# Mutating a minibinder against a halobacterial DUF2087 protein

Target, a DUF2087 domain-containing protein from Halobacteria: MTHALTYDRDPAAVFADCRDRGRLPRNDALELIVLERLLDDADVTVGETYQKAALNDRLDDAFDDATVRRELVNLGYLQYDNTTNEYTVVKTRLSEAEIRDTTRLADHARDLGVLD

Starting binder, a 67-residue minibinder: SLAFLASLSFSEFLVMFLTAAEDARENAKSEKELKKALKEIKEEGKKTRKEYKAAQKEKKKAEKAAQ

Folding the sequences together gives this model.
């Protein structure tokens, strides 16, 4: 039986709770879910470059813009150019291969059978 | 259920199992109960991974056919 698929803690509920609190989750994997939804809601285009203010206007105002931008850069969704003060959207999803390169998440995923 | 799995990014798929494991750690009343719960989650993870990969492959095939 697909126990995990019927579990009450689903990603959409986690996002709604984080949004109500105005804070990213402390859990690294839940953070990815929230950040990817923020990028979806921002309606950004991969390869396009945005000024800081333009990106802030697209980001959900329930969250701290500077925190969201920093995490998006650190995790590889955005690339920041400090000479132009601009953000380029590199990707809106991390692939299985990219998650496999993240040591802590990859080990957890293998322990749960979702990576080999 | 396959339609649901096809709708998930890999990070969303992974999170479902991570949250189940966290709930098991939070709710288990003994080390034995925790080990049993985590083993069951891992067995479900292996099974669901096969279904997820199949669902993603079918989604990609359908999207390519529509172009």
């Amino acid at each position: 039986m697909t126990h995990a698929l019927t579990y009450d803690r689903d990603p959409a509920a986690v996002f709604a709770d984080c949004r109500d609190r105005g804070r990213l989750p402390r859990n690294d994997a839940l953070e990815l879910i929230v950040l990817e939804r923020l990028l979806d809601d921002a309606d950004v285009t991969v390869g396009e470059t945005y000024q800081k203010a333009a990106l802030n206007d697209r980001l959900d105002d329930a969250f701290d813009d500077a925190t969201v931008r920093r995490e998006l850069v650190n995790l590889g969704y955005l690339q920041y150019d400090n000479t132009t003060n601009e953000y380029t959207v590199v990707k809106t999803r991390l692939s299985e291969a990219e998650i496999r390169d993240t040591t802590r998440l990859a080990d957890h995923a293998r322990d749960l059978g979702v990576l080999d | 259920s396959l339609a649901f799995l096809a709708s998930l990014s890999f990070s969303e798929f992974l999170v479902m199992f991570l949250t189940a494991a966290e709930d098991a750690r939070e709710n288990a009343k003994s080390e034995k109960e925790l080990k049993k719960a985590l083993k069951e989650i891992k067995e479900e993870g292996k099974k669901t991974r096969k279904e997820y990969k199949a669902a993603q492959k079918e989604k990609k095939k359908a999207e390519k056919a529509a172009q």

The site combined a hydrophobic patch, including target I99, A109, L112, V114 and L115, with a helical stretch containing target A29, L30, L32, I33 and E36. The starting binder laid its second helix across both, while its third helix ran past the target's C-terminal tail. Every structure and binding effect below was computed rather than measured, so any of them may be mistaken.

## E to Q at position 44

Let's talk about E to Q at position 44, in the binder's third helix. It made no real difference to predicted binding. E44 only grazed target M1, and Q44 only grazed target L5. Swapping an acid for an amide of similar size probably mattered little this far out on the rim. The starting design remained the running best.

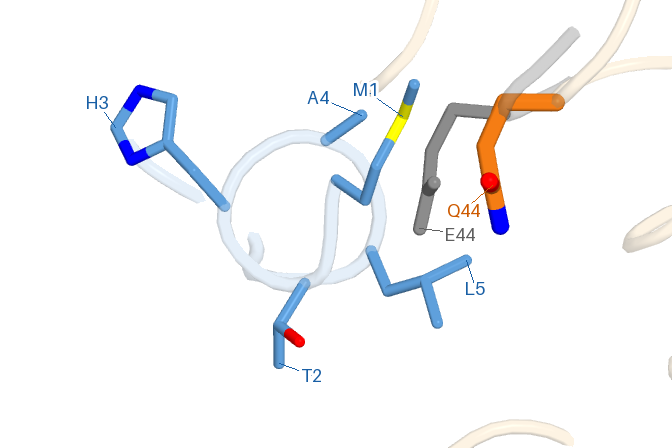
E to Q at position 44 near target M1 to L5, with the old side chain in gray, the new one in orange and target residues in blue. Only one of the repeated predictions is pictured each time, with dashes for its possible hydrogen bonds; some don't hold up in repeat predictions, and the text doesn't count them.

## F to I at position 17

With F to I at position 17, in the second helix, the variant's predicted affinity sank below the running best. F17 rested against target A4, L112 and V114, whereas I17 kept L112 and V114 but lost A4. New contacts elsewhere, including binder F4 and V15 against target Y7, did not compensate. The shorter, branched side chain probably covered this surface less well than the ring, and F17 stayed.

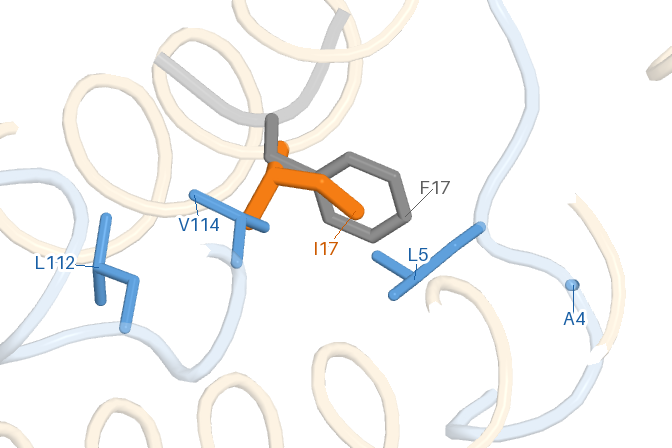
F to I at position 17, with target A4, L5, L112 and V114.

## F to H at position 13

Following F to H at position 13, also in the second helix, the binder was predicted to hold the target about as tightly as the running best. F13 lay against target V114, which H13 only brushed, although binder L14 picked up a contact with that valine. Histidine is more polar but still a flat ring, which may have been enough here. The mutation was not kept.

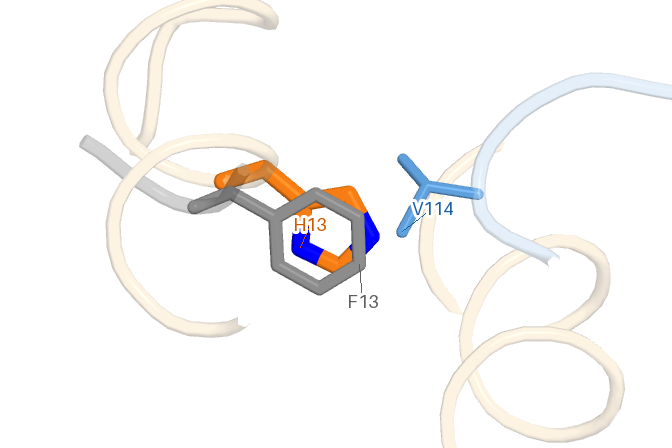
F to H at position 13, beside target V114.

## F to Y at position 4

F to Y at position 4 appeared inconsequential for predicted binding. Neither residue made a lasting contact with the target from this spot in the first helix, so the added hydroxyl had no evident partner. The starting design carried on.

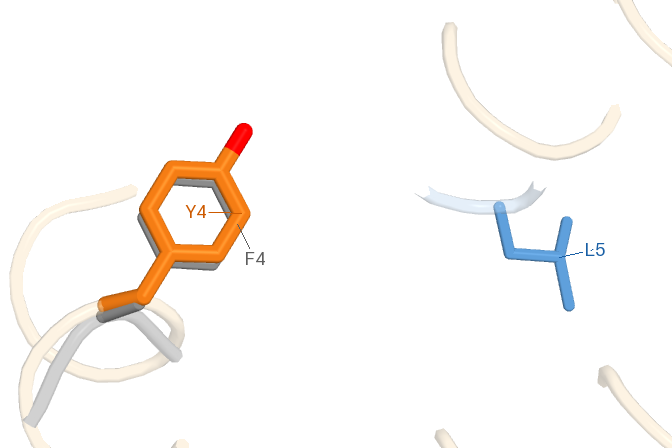
F to Y at position 4, with target L5.

## L to F at position 14

With L to F at position 14, the binder ranked above the running best in predicted binding. From the second helix, L14 had packed only against target A109. F14 kept that contact and also reached target L32, I99, H108 and L112, suggesting that the larger ring filled a mostly hydrophobic pocket in which leucine had left room.

The neighbors adjusted too. Binder S11 gave up its packing on target L32 and hydrogen-bonded to the backbone of target L94, while binder F10 traded target L115 for S95. This variant became the running best.

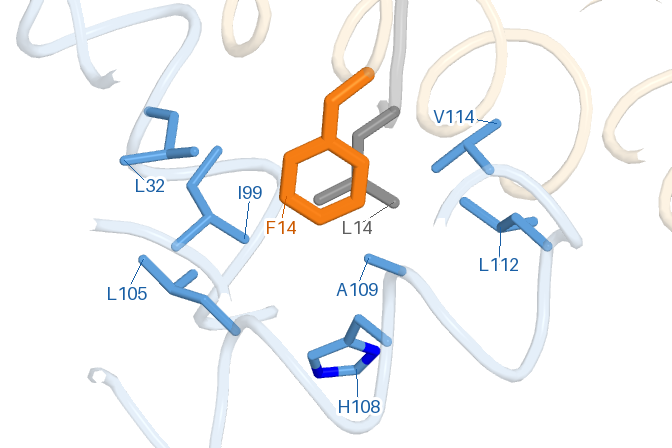
L to F at position 14, among target L32, I99, L105, H108, A109, L112 and V114.

## F to L at position 13

Next came F to L at position 13, now alongside F14. It hurt predicted binding. L13 had no steady hold on the target, where F13 had leaned on target V114, and binder S9 and E12 both lost their packing against target R93. Since histidine had been tolerated earlier, ring shape may have counted for more than hydrophobicity alone. F13 was retained.

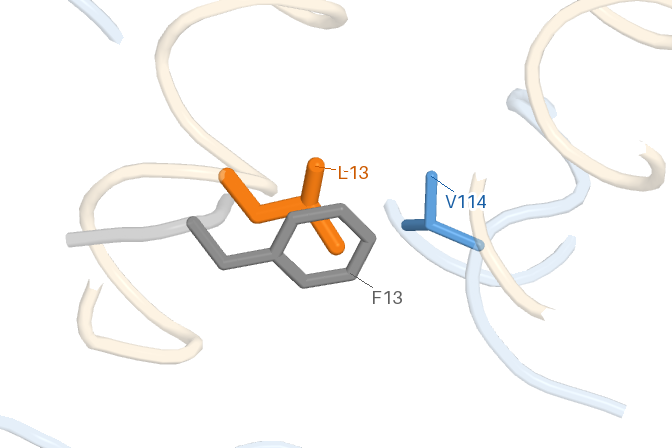
F to L at position 13, beside target V114.

## R to F at position 49

For R to F at position 49, in the third helix, the modelled affinity rose above the running best. R49 had formed salt bridges with target E96 and D116, hydrogen-bonded to the backbone of target V114, and packed along the tail. It also sat near the like charge of target R100.

F49 gave up those polar bonds and packed against target E96, V114, L115 and D116, while binder F10 regained target L115. Exposed salt bridges often contribute little because water competes for both partners. Covering the tail's nonpolar surface and removing the repulsion from R100 may have been worth more. F49 joined F14 in the running best.

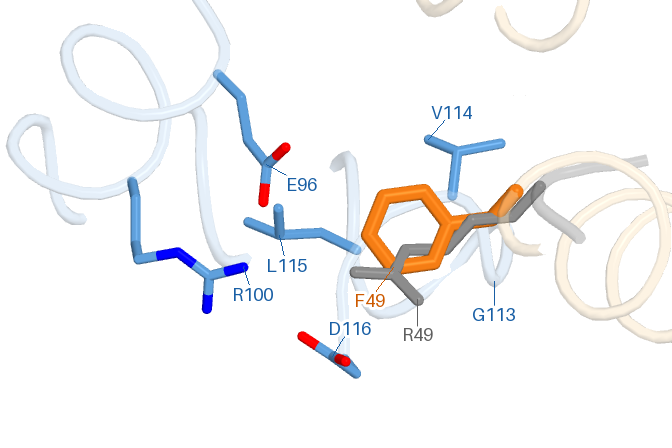
R to F at position 49, with target E96, R100 and G113 to D116.

## G to T at position 45

Following G to T at position 45, the binder was expected to bind far less tightly than the running best. G45, in the third helix, made only glancing contact with target L112, G113 and V114. With T45, the complex could not be modelled reliably, so there were no new contacts to interpret. Glycine plausibly let the helix approach the tail closely, leaving no room for a branched side chain. G45 stayed.

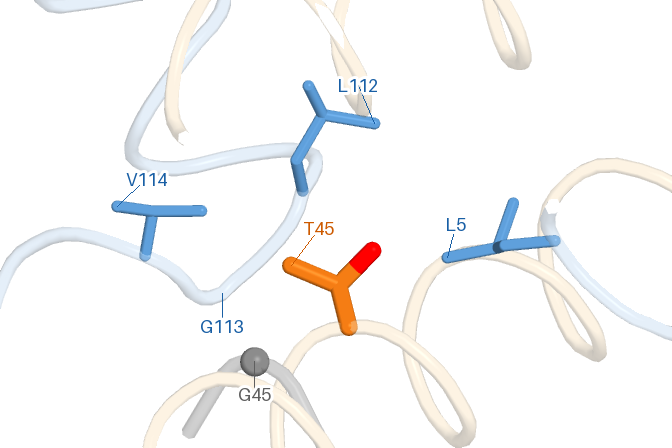
G to T at position 45, with target L5, L112, G113 and V114.

## F to V at position 13

F to V at position 13 appeared strongly detrimental to predicted binding. V13 scarcely reached target V114, and binder F14 lost its own contact with that residue, although binder F10 gained one. Binder E12 also came away from target R93. Valine is short, lacks a ring and is less comfortable in a helix, any of which could have contributed. The running best was unchanged.

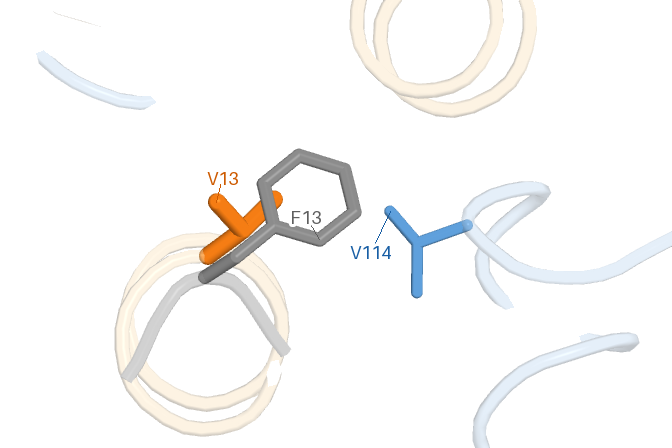
F to V at position 13, beside target V114.

## F to W at position 13

With F to W at position 13, the binder ranked far below the running best in predicted binding. In place of F13's packing on target V114, there was no trustworthy bound arrangement to inspect. The double ring may simply have been too bulky. Taken together, the variants at this position suggested a need for a flat ring of modest size, and F13 was kept.

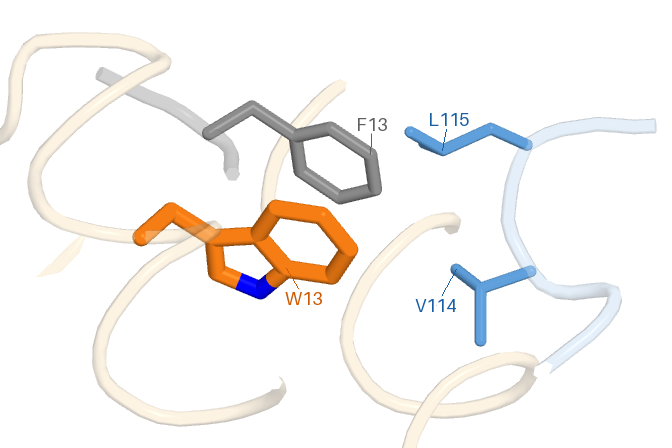
F to W at position 13, with target V114 and L115.

## V to Q at position 15

Now consider V to Q at position 15, in the second helix. It helped predicted binding. V15 packed against target I33, and Q15 preserved that contact while adding a hydrogen bond to target E36. Glutamine seemed well suited to this boundary, with methylenes for the isoleucine and an amide for the acid.

Farther along the helix, binder D23 gained a hydrogen bond to the backbone of target D8, and binder A24 and N27 settled against target Y7. These shifts may also have contributed. The running best now carried F14, Q15 and F49.

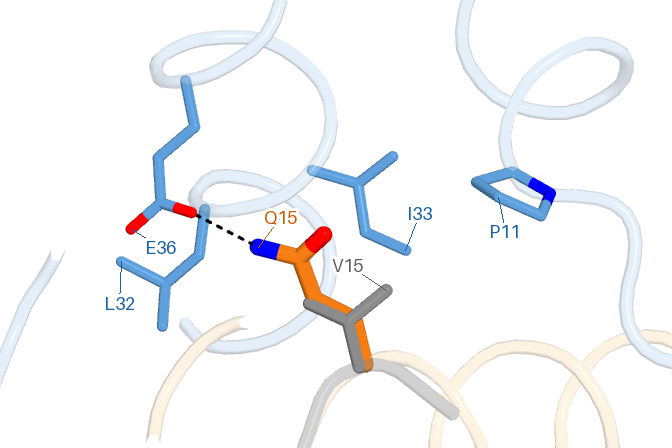
V to Q at position 15, with target P11, L32, I33 and E36.

## E to R at position 22

For E to R at position 22, the computed affinity stayed level with the running best. E22, in the second helix, touched target L30. R22 kept that contact, added target V14 and formed a salt bridge with target D17. However, the contacts that binder D23, A24 and N27 had made with target Y7 and D8 were partly lost, so gains and losses may have cancelled. E22 remained.

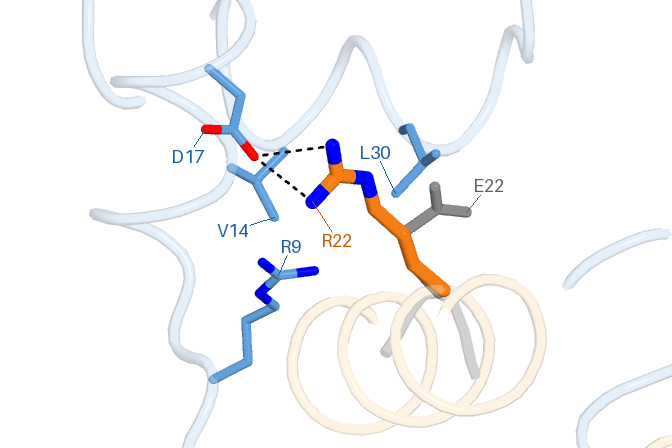
E to R at position 22, with target R9, V14, D17 and L30.

## E to T at position 40

Following E to T at position 40, the binder was predicted to bind about as tightly as the running best. From the third helix, E40 had packed on target L5 and hydrogen-bonded to both the side chain and backbone of target T6. The shorter T40 made no persistent contact, while binder F17 picked up target L5. Those hydrogen bonds to the target's N-terminal loop were apparently dispensable. The mutation was not carried forward.

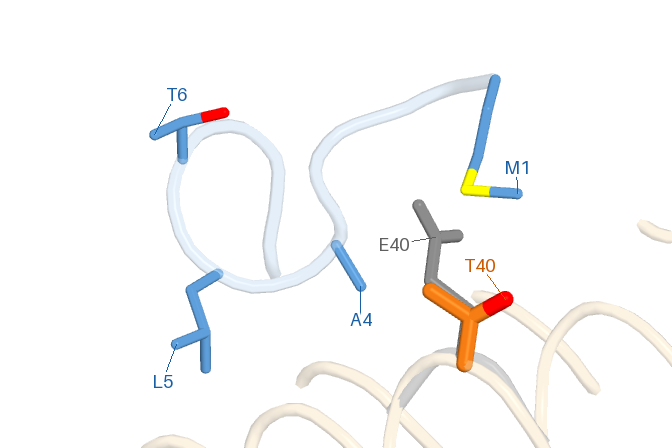
E to T at position 40, with target M1, A4, L5 and T6.

## F to M at position 10

F to M at position 10 appeared highly damaging to predicted binding. F10, at the start of the second helix, nestled against target S95, E96, I99 and L115. The M10 variant yielded no dependable model of the complex. Methionine is hydrophobic but flexible and narrow, so it probably could not replace a rigid, broad ring. F10 stayed.

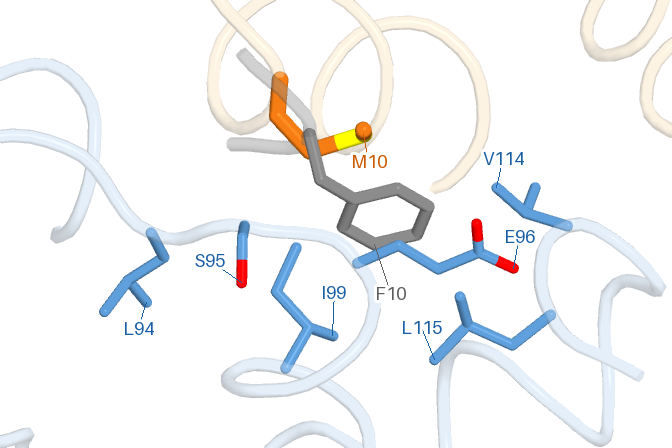
F to M at position 10, with target L94, S95, E96, I99, V114 and L115.

## D to R at position 23

With D to R at position 23, the binder ranked alongside the running best in predicted binding. D23, in the second helix, packed on target Y7 and hydrogen-bonded to the backbone of target D8. R23 formed a salt bridge with target D10 instead, and binder A24, N27 and E33 lost their contacts with target Y7. This looked like an even trade among peripheral interactions, and D23 was retained.

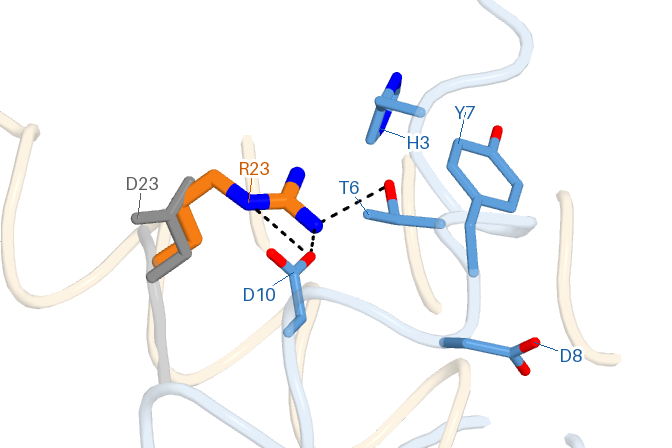
D to R at position 23, with target H3, T6, Y7, D8 and D10.

## E to I at position 33

Let's look at E to I at position 33, in the third helix. It left predicted binding essentially unchanged. E33 had hydrogen-bonded to target Y7, which I33 only skimmed, and binder E40 lost its side-chain hydrogen bond to target T6. Again, polar contacts with this loop seemed to matter little. E33 stayed.

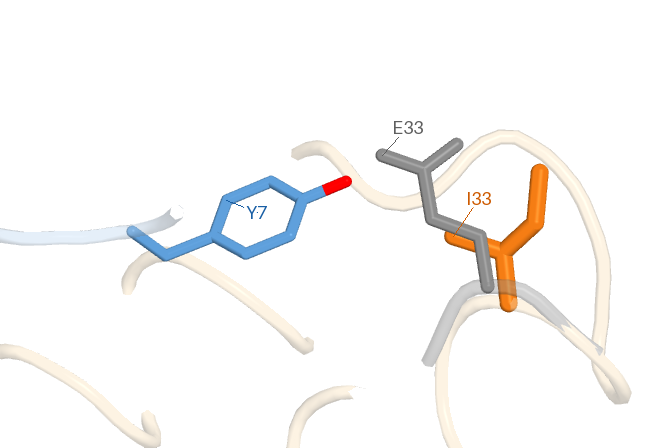
E to I at position 33, beside target Y7.

## The best design

The best design combined L to F at position 14, V to Q at position 15 and R to F at position 49. Its predicted binding ranked far above that of the starting binder, and its interface was modelled with confidence.

Final sequence: SLAFLASLSFSEFFQMFLTAAEDARENAKSEKELKKALKEIKEEGKKTFKEYKAAQKEKKKAEKAAQ

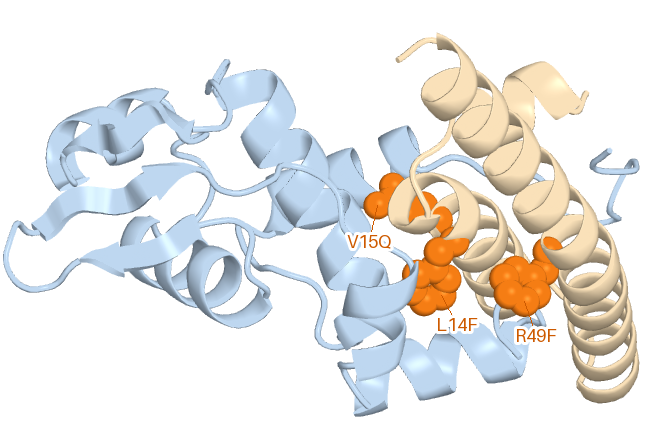
The whole final complex, with the target in pale blue, the binder in pale orange and the side chains that differ from the start as orange spheres.

## What this target wants from a binder

The predictions favored phenylalanines around the target's hydrophobic C-terminal region: binder F10 against target I99 and L115, F14 in the pocket lined by target L32, I99, H108, A109 and L112, F17 over target L112 and V114, and F49 along the tail. Binder position 13 preferred a modest ring beside target V114, with histidine tolerated in the starting background. At binder position 15, the models favored glutamine, which could both pack on target I33 and hydrogen-bond to target E36.

The predictions argued against methionine at binder position 10, isoleucine at 17, and leucine, valine or tryptophan at 13. They also favored keeping glycine at 45, though threonine was the only alternative tried. The mutations at binder positions 4, 22, 23, 33, 40 and 44 changed little, even when they added salt bridges or removed hydrogen bonds. Overall, the models rewarded well-fitted aromatic packing at the center of the site over extra charge pairs around its edge.